Student: The target is a DUF2808 domain-containing protein from Synechococcus sp., or possibly one domain of it.

Target sequence: MNVFRYMMIALLSLGLFPQPSFSKNLLPNIQEAYANPNSTGTVFSNYYILINIGHGNIEALSMTIPKKLGVINGISVIDEAGNKVEMSYTIDNYLVRLSFDKPVHQENLKIVLKSVKDSNINARSWFFYLSAKLRGESDFIPFGTARINTYD

Starting nanobody: QVQLQESGGGLVQAGGSLRLSCAASGGTSDLYGMAWFRQAPGKAREFAAGILLINGFTDYEDSVKGRFTISRDNAKNTMYLQMNSLKPEDTAVYYCAAADDIDQGGMPDSSVYDYWGKGTQVTVSS

Predicted starting complex, target first:
Amino acid sequence: MNVFRYMMIALLSLGLFPQPSFSKNLLPNIQEAYANPNSTGTVFSNYYILINIGHGNIEALSMTIPKKLGVINGISVIDEAGNKVEMSYTIDNYLVRLSFDKPVHQENLKIVLKSVKDSNINARSWFFYLSAKLRGESDFIPFGTARINTYD
Amino acid sequence: QVQLQESGGGLVQAGGSLRLSCAASGGTSDLYGMAWFRQAPGKAREFAAGILLINGFTDYEDSVKGRFTISRDNAKNTMYLQMNSLKPEDTAVYYCAAADDIDQGGMPDSSVYDYWGKGTQVTVSS
Repeated sequence: MNVFRYMMIALLSLGLFPQPSFSKNLLPNIQEAYANPNSTGTVFSNYYILINIGHGNIEALSMTIPKKLGVINGISVIDEAGNKVEMSYTIDNYLVRLSFDKPVHQENLKIVLKSVKDSNINARSWFFYLSAKLRGESDFIPFGTARINTYD
Repeated sequence: QVQLQESGGGLVQAGGSLRLSCAASGGTSDLYGMAWFRQAPGKAREFAAGILLINGFTDYEDSVKGRFTISRDNAKNTMYLQMNSLKPEDTAVYYCAAADDIDQGGMPDSSVYDYWGKGTQVTVSS
């Protein structure tokens, strides 16, 4: 390949492309996820997903539910102090949507899946796939995968 | 009964681009996720990119992030892998995979995929 062509390609790359967006700094990120109790022998557990909101103004969250996970008996969102954060939610088949009509001012939120029944007899890893919709945007953007383990 | 057919493989020089397609047919209404795996000669099959069909959630193996983009045409039941800035180490047979359920082992775990295509060769020359 001609060295002259290499130099022209490098110059175009440096001069013509916009700077990277700060979009990943606008999205939430997953800090921690766990079940309590975390034993497969318990009848019901609460599942917790802790997220840092980031710098974006979130309008909604989308979360997929594993098909084989047992019944979820409600969803709440709490702040670091344990106070309830106003939101509405839907569960349709294997898809949860959380909607925040008002701006979220908290830096961290804890999503609580209430009274989840784990019907498996073995230790399991459960995977939840999260996306966020920022206010003024049309699309949900993936931001992370939560892994919740249960143990024998 | 789900059948997967890959296309778009070929020979390309380093720095080039290719777009792979995976057409899904048969009983596809119950599919939960689709993915691209790749296998270089003498190596284990490894995850490259995946997409959930319910909401379009995507994930990528670290070595392809920013270079590969997975997408889906909902109307055509077709998944695409746009591969840019290709490197010789991307040389592999690329397999399309689909699953009814991926909640055990996660998206990168090949064992959770029920349906596999025959693969398409991608060769990146230096």

Where is the site?

Tutor: It covers target strands carrying S62, T64, L95 and Y129, and loops carrying K67, K68 and Y94. Every structure and binding effect we discuss is a computational prediction, not a measurement. Numbering is sequential along each chain, with no antibody scheme. Mutations are always in the nanobody, and each trial is built on and compared with the parent, the best design so far.

Student: Y32 in CDR1 hydrogen-bonds to the target's I65 backbone and rests against K67. What does Y32S do?

Tutor: It ranks far lower, and no reliable complex emerges. Serine keeps a hydroxyl but is probably too small to replace the ring's packing.

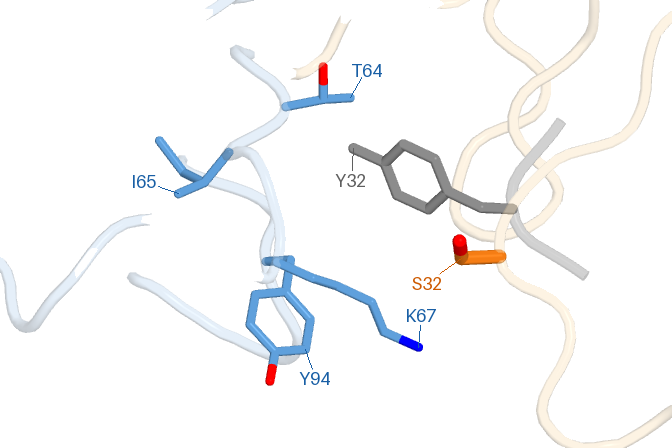
Y32S near target T64, I65, K67 and Y94, with the old side chain gray, the new one orange and target residues blue. These views use one predicted model apiece and draw its polar contacts as dashes; the text counts only contacts that most of the models share.

Student: I54 in CDR2 touches target Y94 and L95, and Q104 in CDR3 touches target R124. How about I54V with Q104N?

Tutor: The pair is predicted to be advantageous and becomes the parent. V54 meets target N93, while N104 keeps R124 and hydrogen-bonds to the target's S125 backbone. Binder Y32 and N55 also gain contacts with target T64. The shorter amide may suit that backbone, but neither mutation can be credited alone.

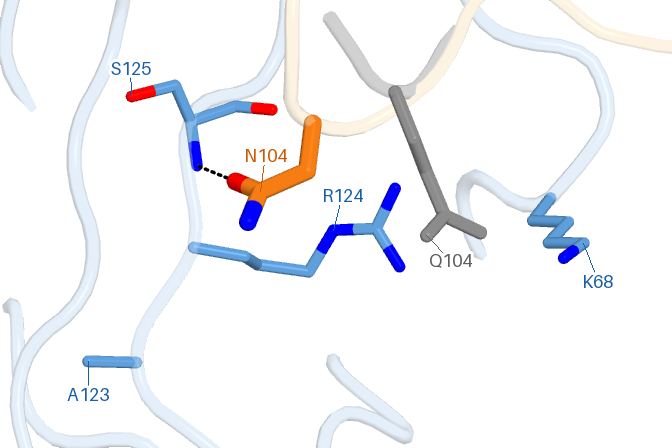
Q104N beside target K68, A123, R124 and S125.

Student: G105 only grazes target F127. What happens with G105A?

Tutor: That ranks lower. Alanine still hardly reaches F127, and binder Y32 and N55 lose their contacts with target T64. Glycine may allow a loop shape that helps seat the other loops.

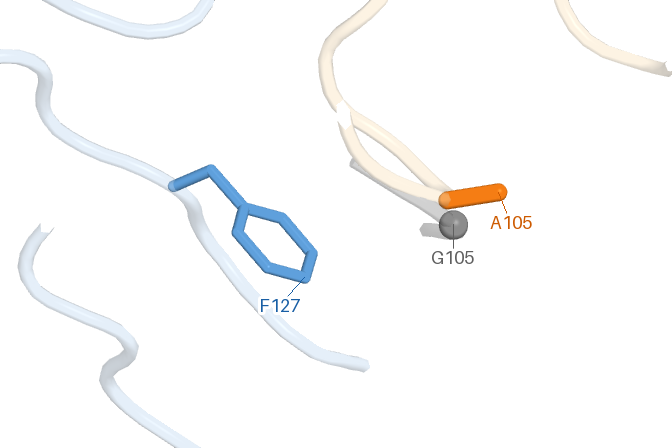
G105A next to target F127.

Student: L52 in CDR2 lies against target T64 and Y129. And L52R?

Tutor: It is predicted to be severely damaging, leaving the nanobody's placement uncertain. A long, charged side chain probably fits poorly where leucine covers a threonine and an aromatic ring.

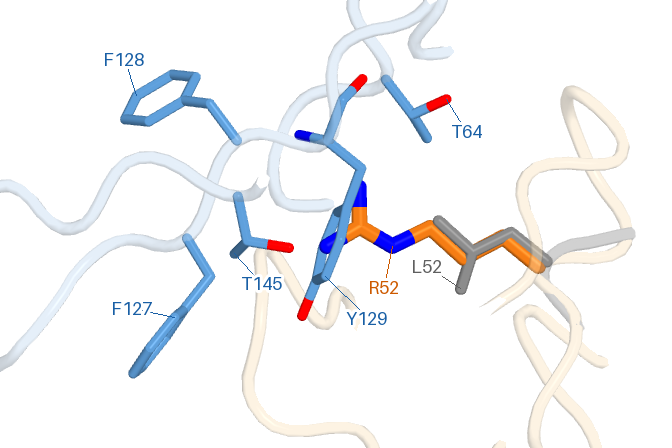
L52R laid onto the parent's pose, near target T64, F127, Y129 and T145.

Student: F57, also in CDR2, contacts target Y129, L130 and P142. How does F57N fare?

Tutor: Far lower than the parent, with no convincing docking. This largely nonpolar patch seems to need a broad hydrophobic surface, which a small amide lacks.

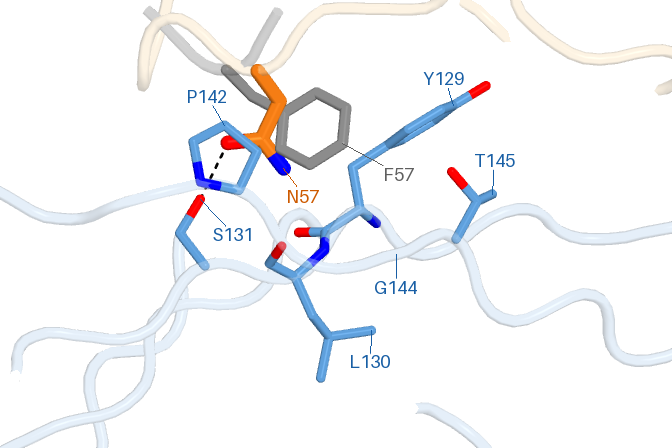
F57N with target Y129, L130, P142 and G144.

Student: N104 touches target R124 and bonds to the S125 backbone. What about N104L?

Tutor: The design ranks much lower and has no dependable pose. Leucine is similar in size, but its side chain cannot hydrogen-bond, which suggests that polarity matters here.

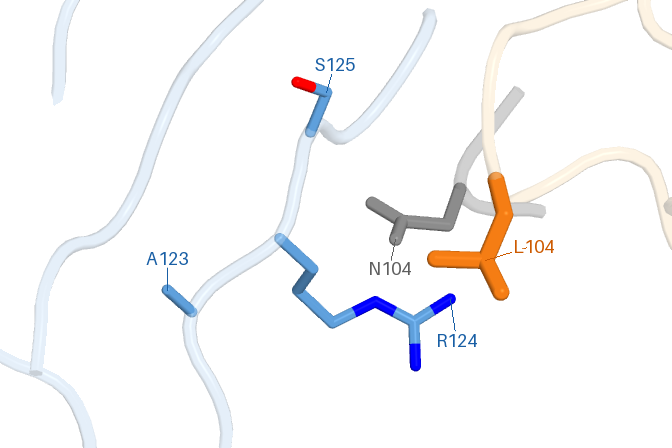
N104L beside target A123, R124 and S125.

Student: Suppose L52Q comes with D59E. L52 sits on target T64 and Y129, while D59 just brushes target T145.

Tutor: Together they are predicted to be highly damaging, and the binding arrangement is unresolved. Losing a hydrophobic residue at 52 would fit the L52R result, although D59E may contribute.

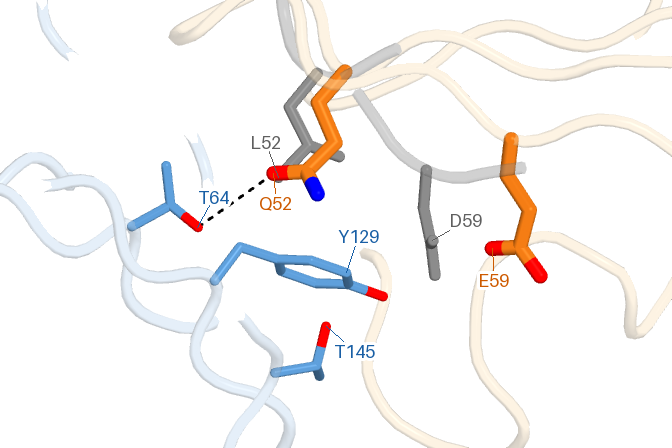
L52Q and D59E near target T64, Y129 and T145.

Student: N55 in CDR2 hydrogen-bonds to target S62 and T64 and leans on L95. What does N55V give?

Tutor: A design that ranks far lower, without a trustworthy complex. Valine offers the two target hydroxyls no partner, which is the likely cost.

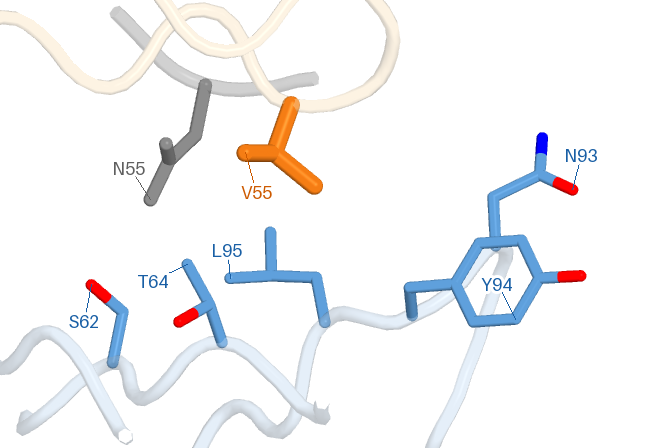
N55V among target S62, T64, Y94 and L95.

Student: Y32 now touches target T64 as well as K67 and the I65 backbone. What about Y32W?

Tutor: It is predicted to be tolerated, ranking about level, so the parent stays. W32 lies against target K67 and Y94 without the I65 bond. CDR3 gains contacts with target P66 and Y129, while binder N55 loses its bonds to target S62 and T64. Gains and losses may cancel, and a large ring appears able to manage without the hydroxyl.

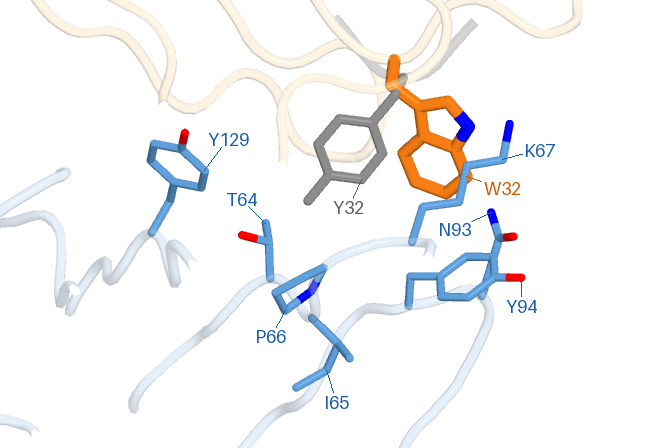
Y32W with target T64, I65, K67 and Y94.

Student: How about N55D, where asparagine bonds to target S62 and T64 and touches L95?

Tutor: This ranks higher and is carried forward. D55 keeps the same partners, and binder M107 loses its backbone bond to target Y129, so the contacts do not explain the gain. A carboxylate may accept hydrogen bonds from the hydroxyls more strongly, and may suit the positive charge of nearby target R97.

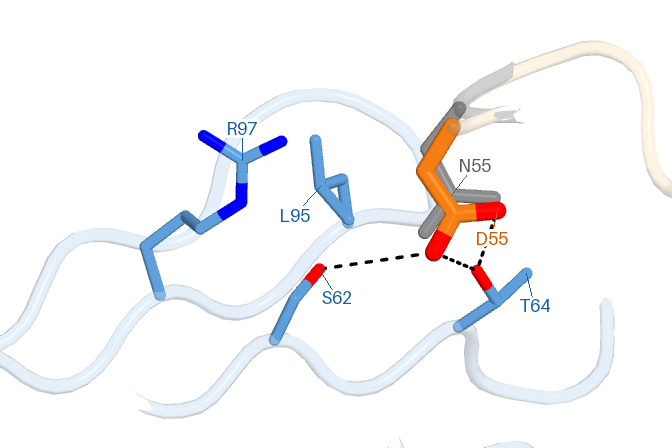
N55D near target S62, T64, L95 and R97.

Student: I102 in CDR3 makes only glancing contact with target Y129. What follows from I102T?

Tutor: It is predicted to be advantageous, giving a new parent. T102 hydrogen-bonds to Y129, binder Y32 now reaches that tyrosine, and binder M107 regains its backbone bond to it. A smaller, polar side chain plausibly lets the loops settle around it.

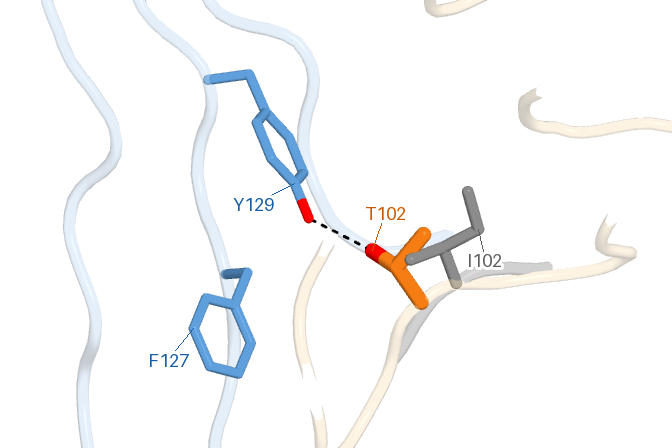
I102T beside target F127 and Y129.

Student: In this parent, V54 contacts target T64, Y94 and L95, and D55 bonds to target S62 and T64. What of V54L with D55N?

Tutor: The combination ranks far lower. L54 keeps only Y94, N55 loses the T64 bond, and binder Y32 parts from target Y94 and Y129. Extra bulk or lost charge could shift the loop, but this trial cannot separate them.

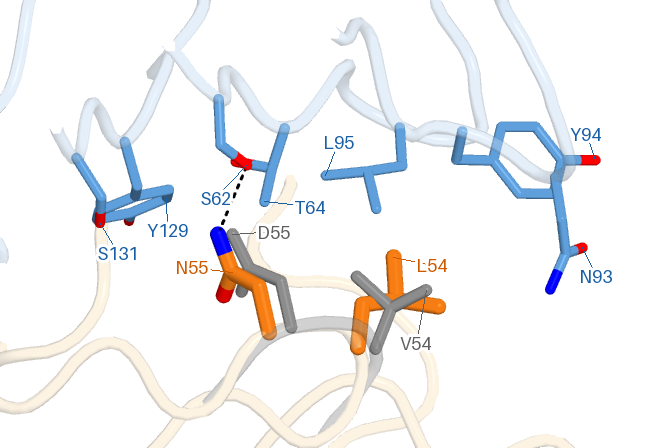
V54L and D55N near target S62, T64, Y94 and L95.

Student: Y32 sits among target T64, K67, Y94 and Y129, still bonded to the I65 backbone. And Y32H?

Tutor: That is predicted to be very damaging, with no well-defined placement. Histidine is aromatic, but smaller and more polar. Taken with serine and tryptophan, it suggests that this position needs a large ring.

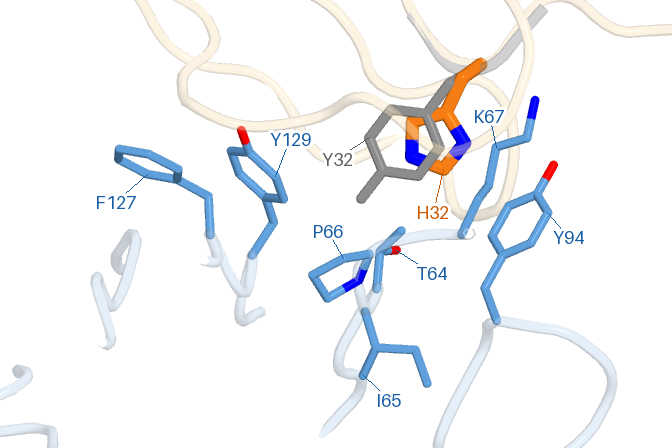
Y32H laid onto the parent's pose, with target T64, I65, K67, Y94 and Y129.

Student: N104 rests on target R124, and both its side chain and backbone bond to the S125 backbone. What does N104T do?

Tutor: It ranks much lower, and T104 holds no consistent contact with the target. Polarity alone seems insufficient. Threonine is short and branched, whereas asparagine and the original glutamine both carry an amide farther out.

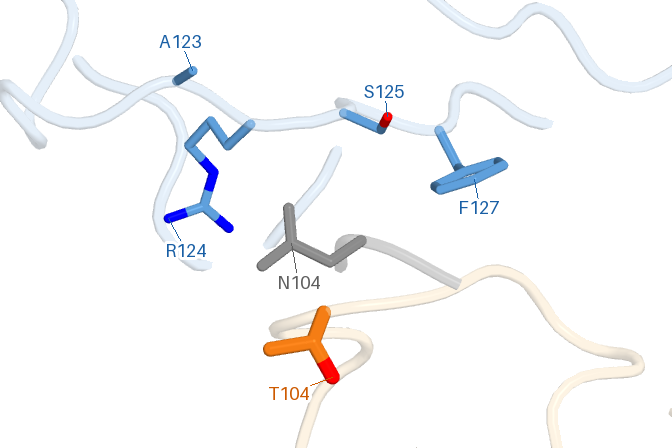
N104T beside target A123, R124, S125 and F127.

Student: What about D55N alone, at the contact with target S62, T64 and L95?

Tutor: It is predicted to be strongly damaging, and no reliable pose remains. This supports a role for the charge, and shows that V54L is not needed for a large drop. Earlier parents dock with N55, however, so the severity is unexplained.

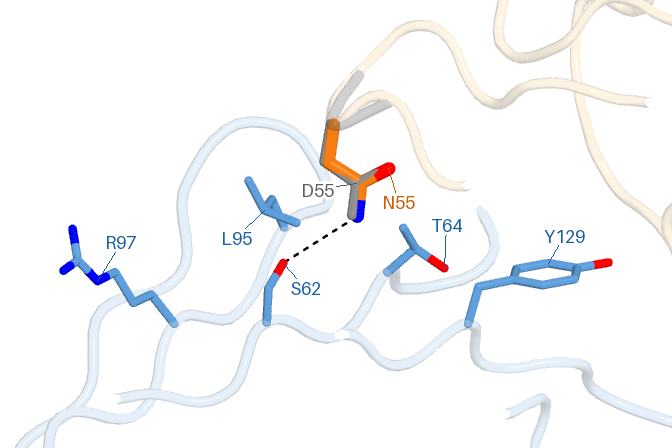
D55N near target S62, T64, L95 and R97.

Student: D30 in CDR1 bonds through its backbone to target K67, and V54 touches target T64, Y94 and L95. How do D30L and V54A fare together?

Tutor: They rank about the same as the parent, which is retained. L30 keeps the K67 bond, presumably because it needs no particular side chain. A54 touches only Y94, and binder Y32 loses target Y129. That packing may be dispensable, or the mutations may offset each other.

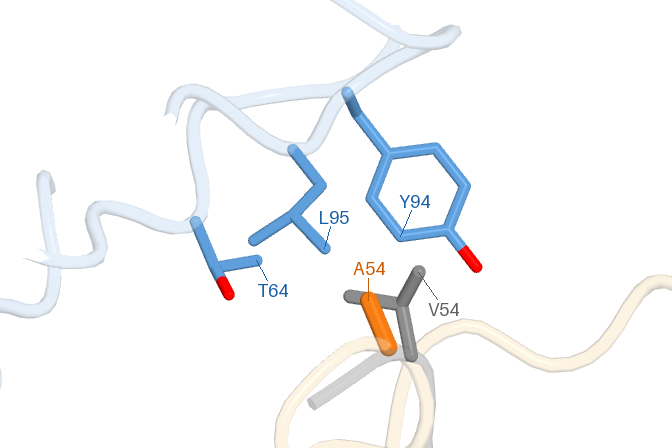
V54A with target T64, Y94 and L95.

Student: Which design is best overall?

Tutor: The one carrying I54V, N55D, I102T and Q104N. It ranks far higher than the start, and its interface is confidently predicted.

Final sequence: QVQLQESGGGLVQAGGSLRLSCAASGGTSDLYGMAWFRQAPGKAREFAAGILLVDGFTDYEDSVKGRFTISRDNAKNTMYLQMNSLKPEDTAVYYCAAADDTDNGGMPDSSVYDYWGKGTQVTVSS

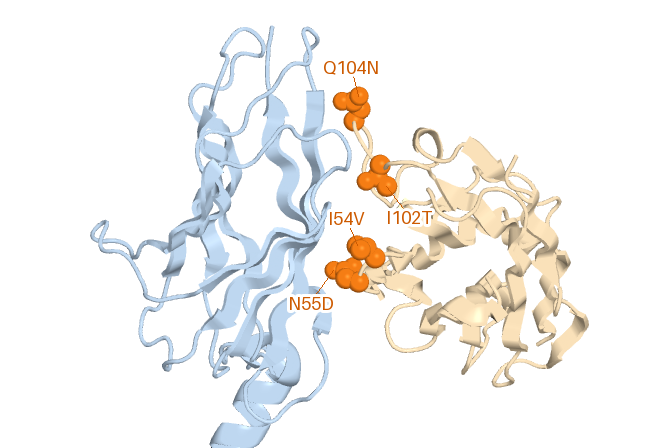
The final complex, with the target pale blue, the binder pale orange and side chains that differ from the start as orange spheres.

Student: So what does this target want from a binder?

Tutor: The predictions favor a nonpolar core around target T64 and Y129: a large aromatic at binder position 32, leucine at 52 and phenylalanine at 57. Around that core they favor well-matched polar groups, with aspartate at 55 for the target's S62 and T64 hydroxyls, threonine at 102 for target Y129, and asparagine at 104 for the target's S125 backbone. Binder D101 and D103 form modelled salt bridges with target K68 and R124, respectively, though no trial tests them.

On the binder, position 30 and small hydrophobic residues at 54 appear to offer some freedom, judging only from paired mutations. The predictions argue against shrinking 32, putting polar or charged residues at 52 or a small polar one at 57, removing the charge at 55, replacing the amide at 104 with leucine or threonine, and adding even a methyl group to G105.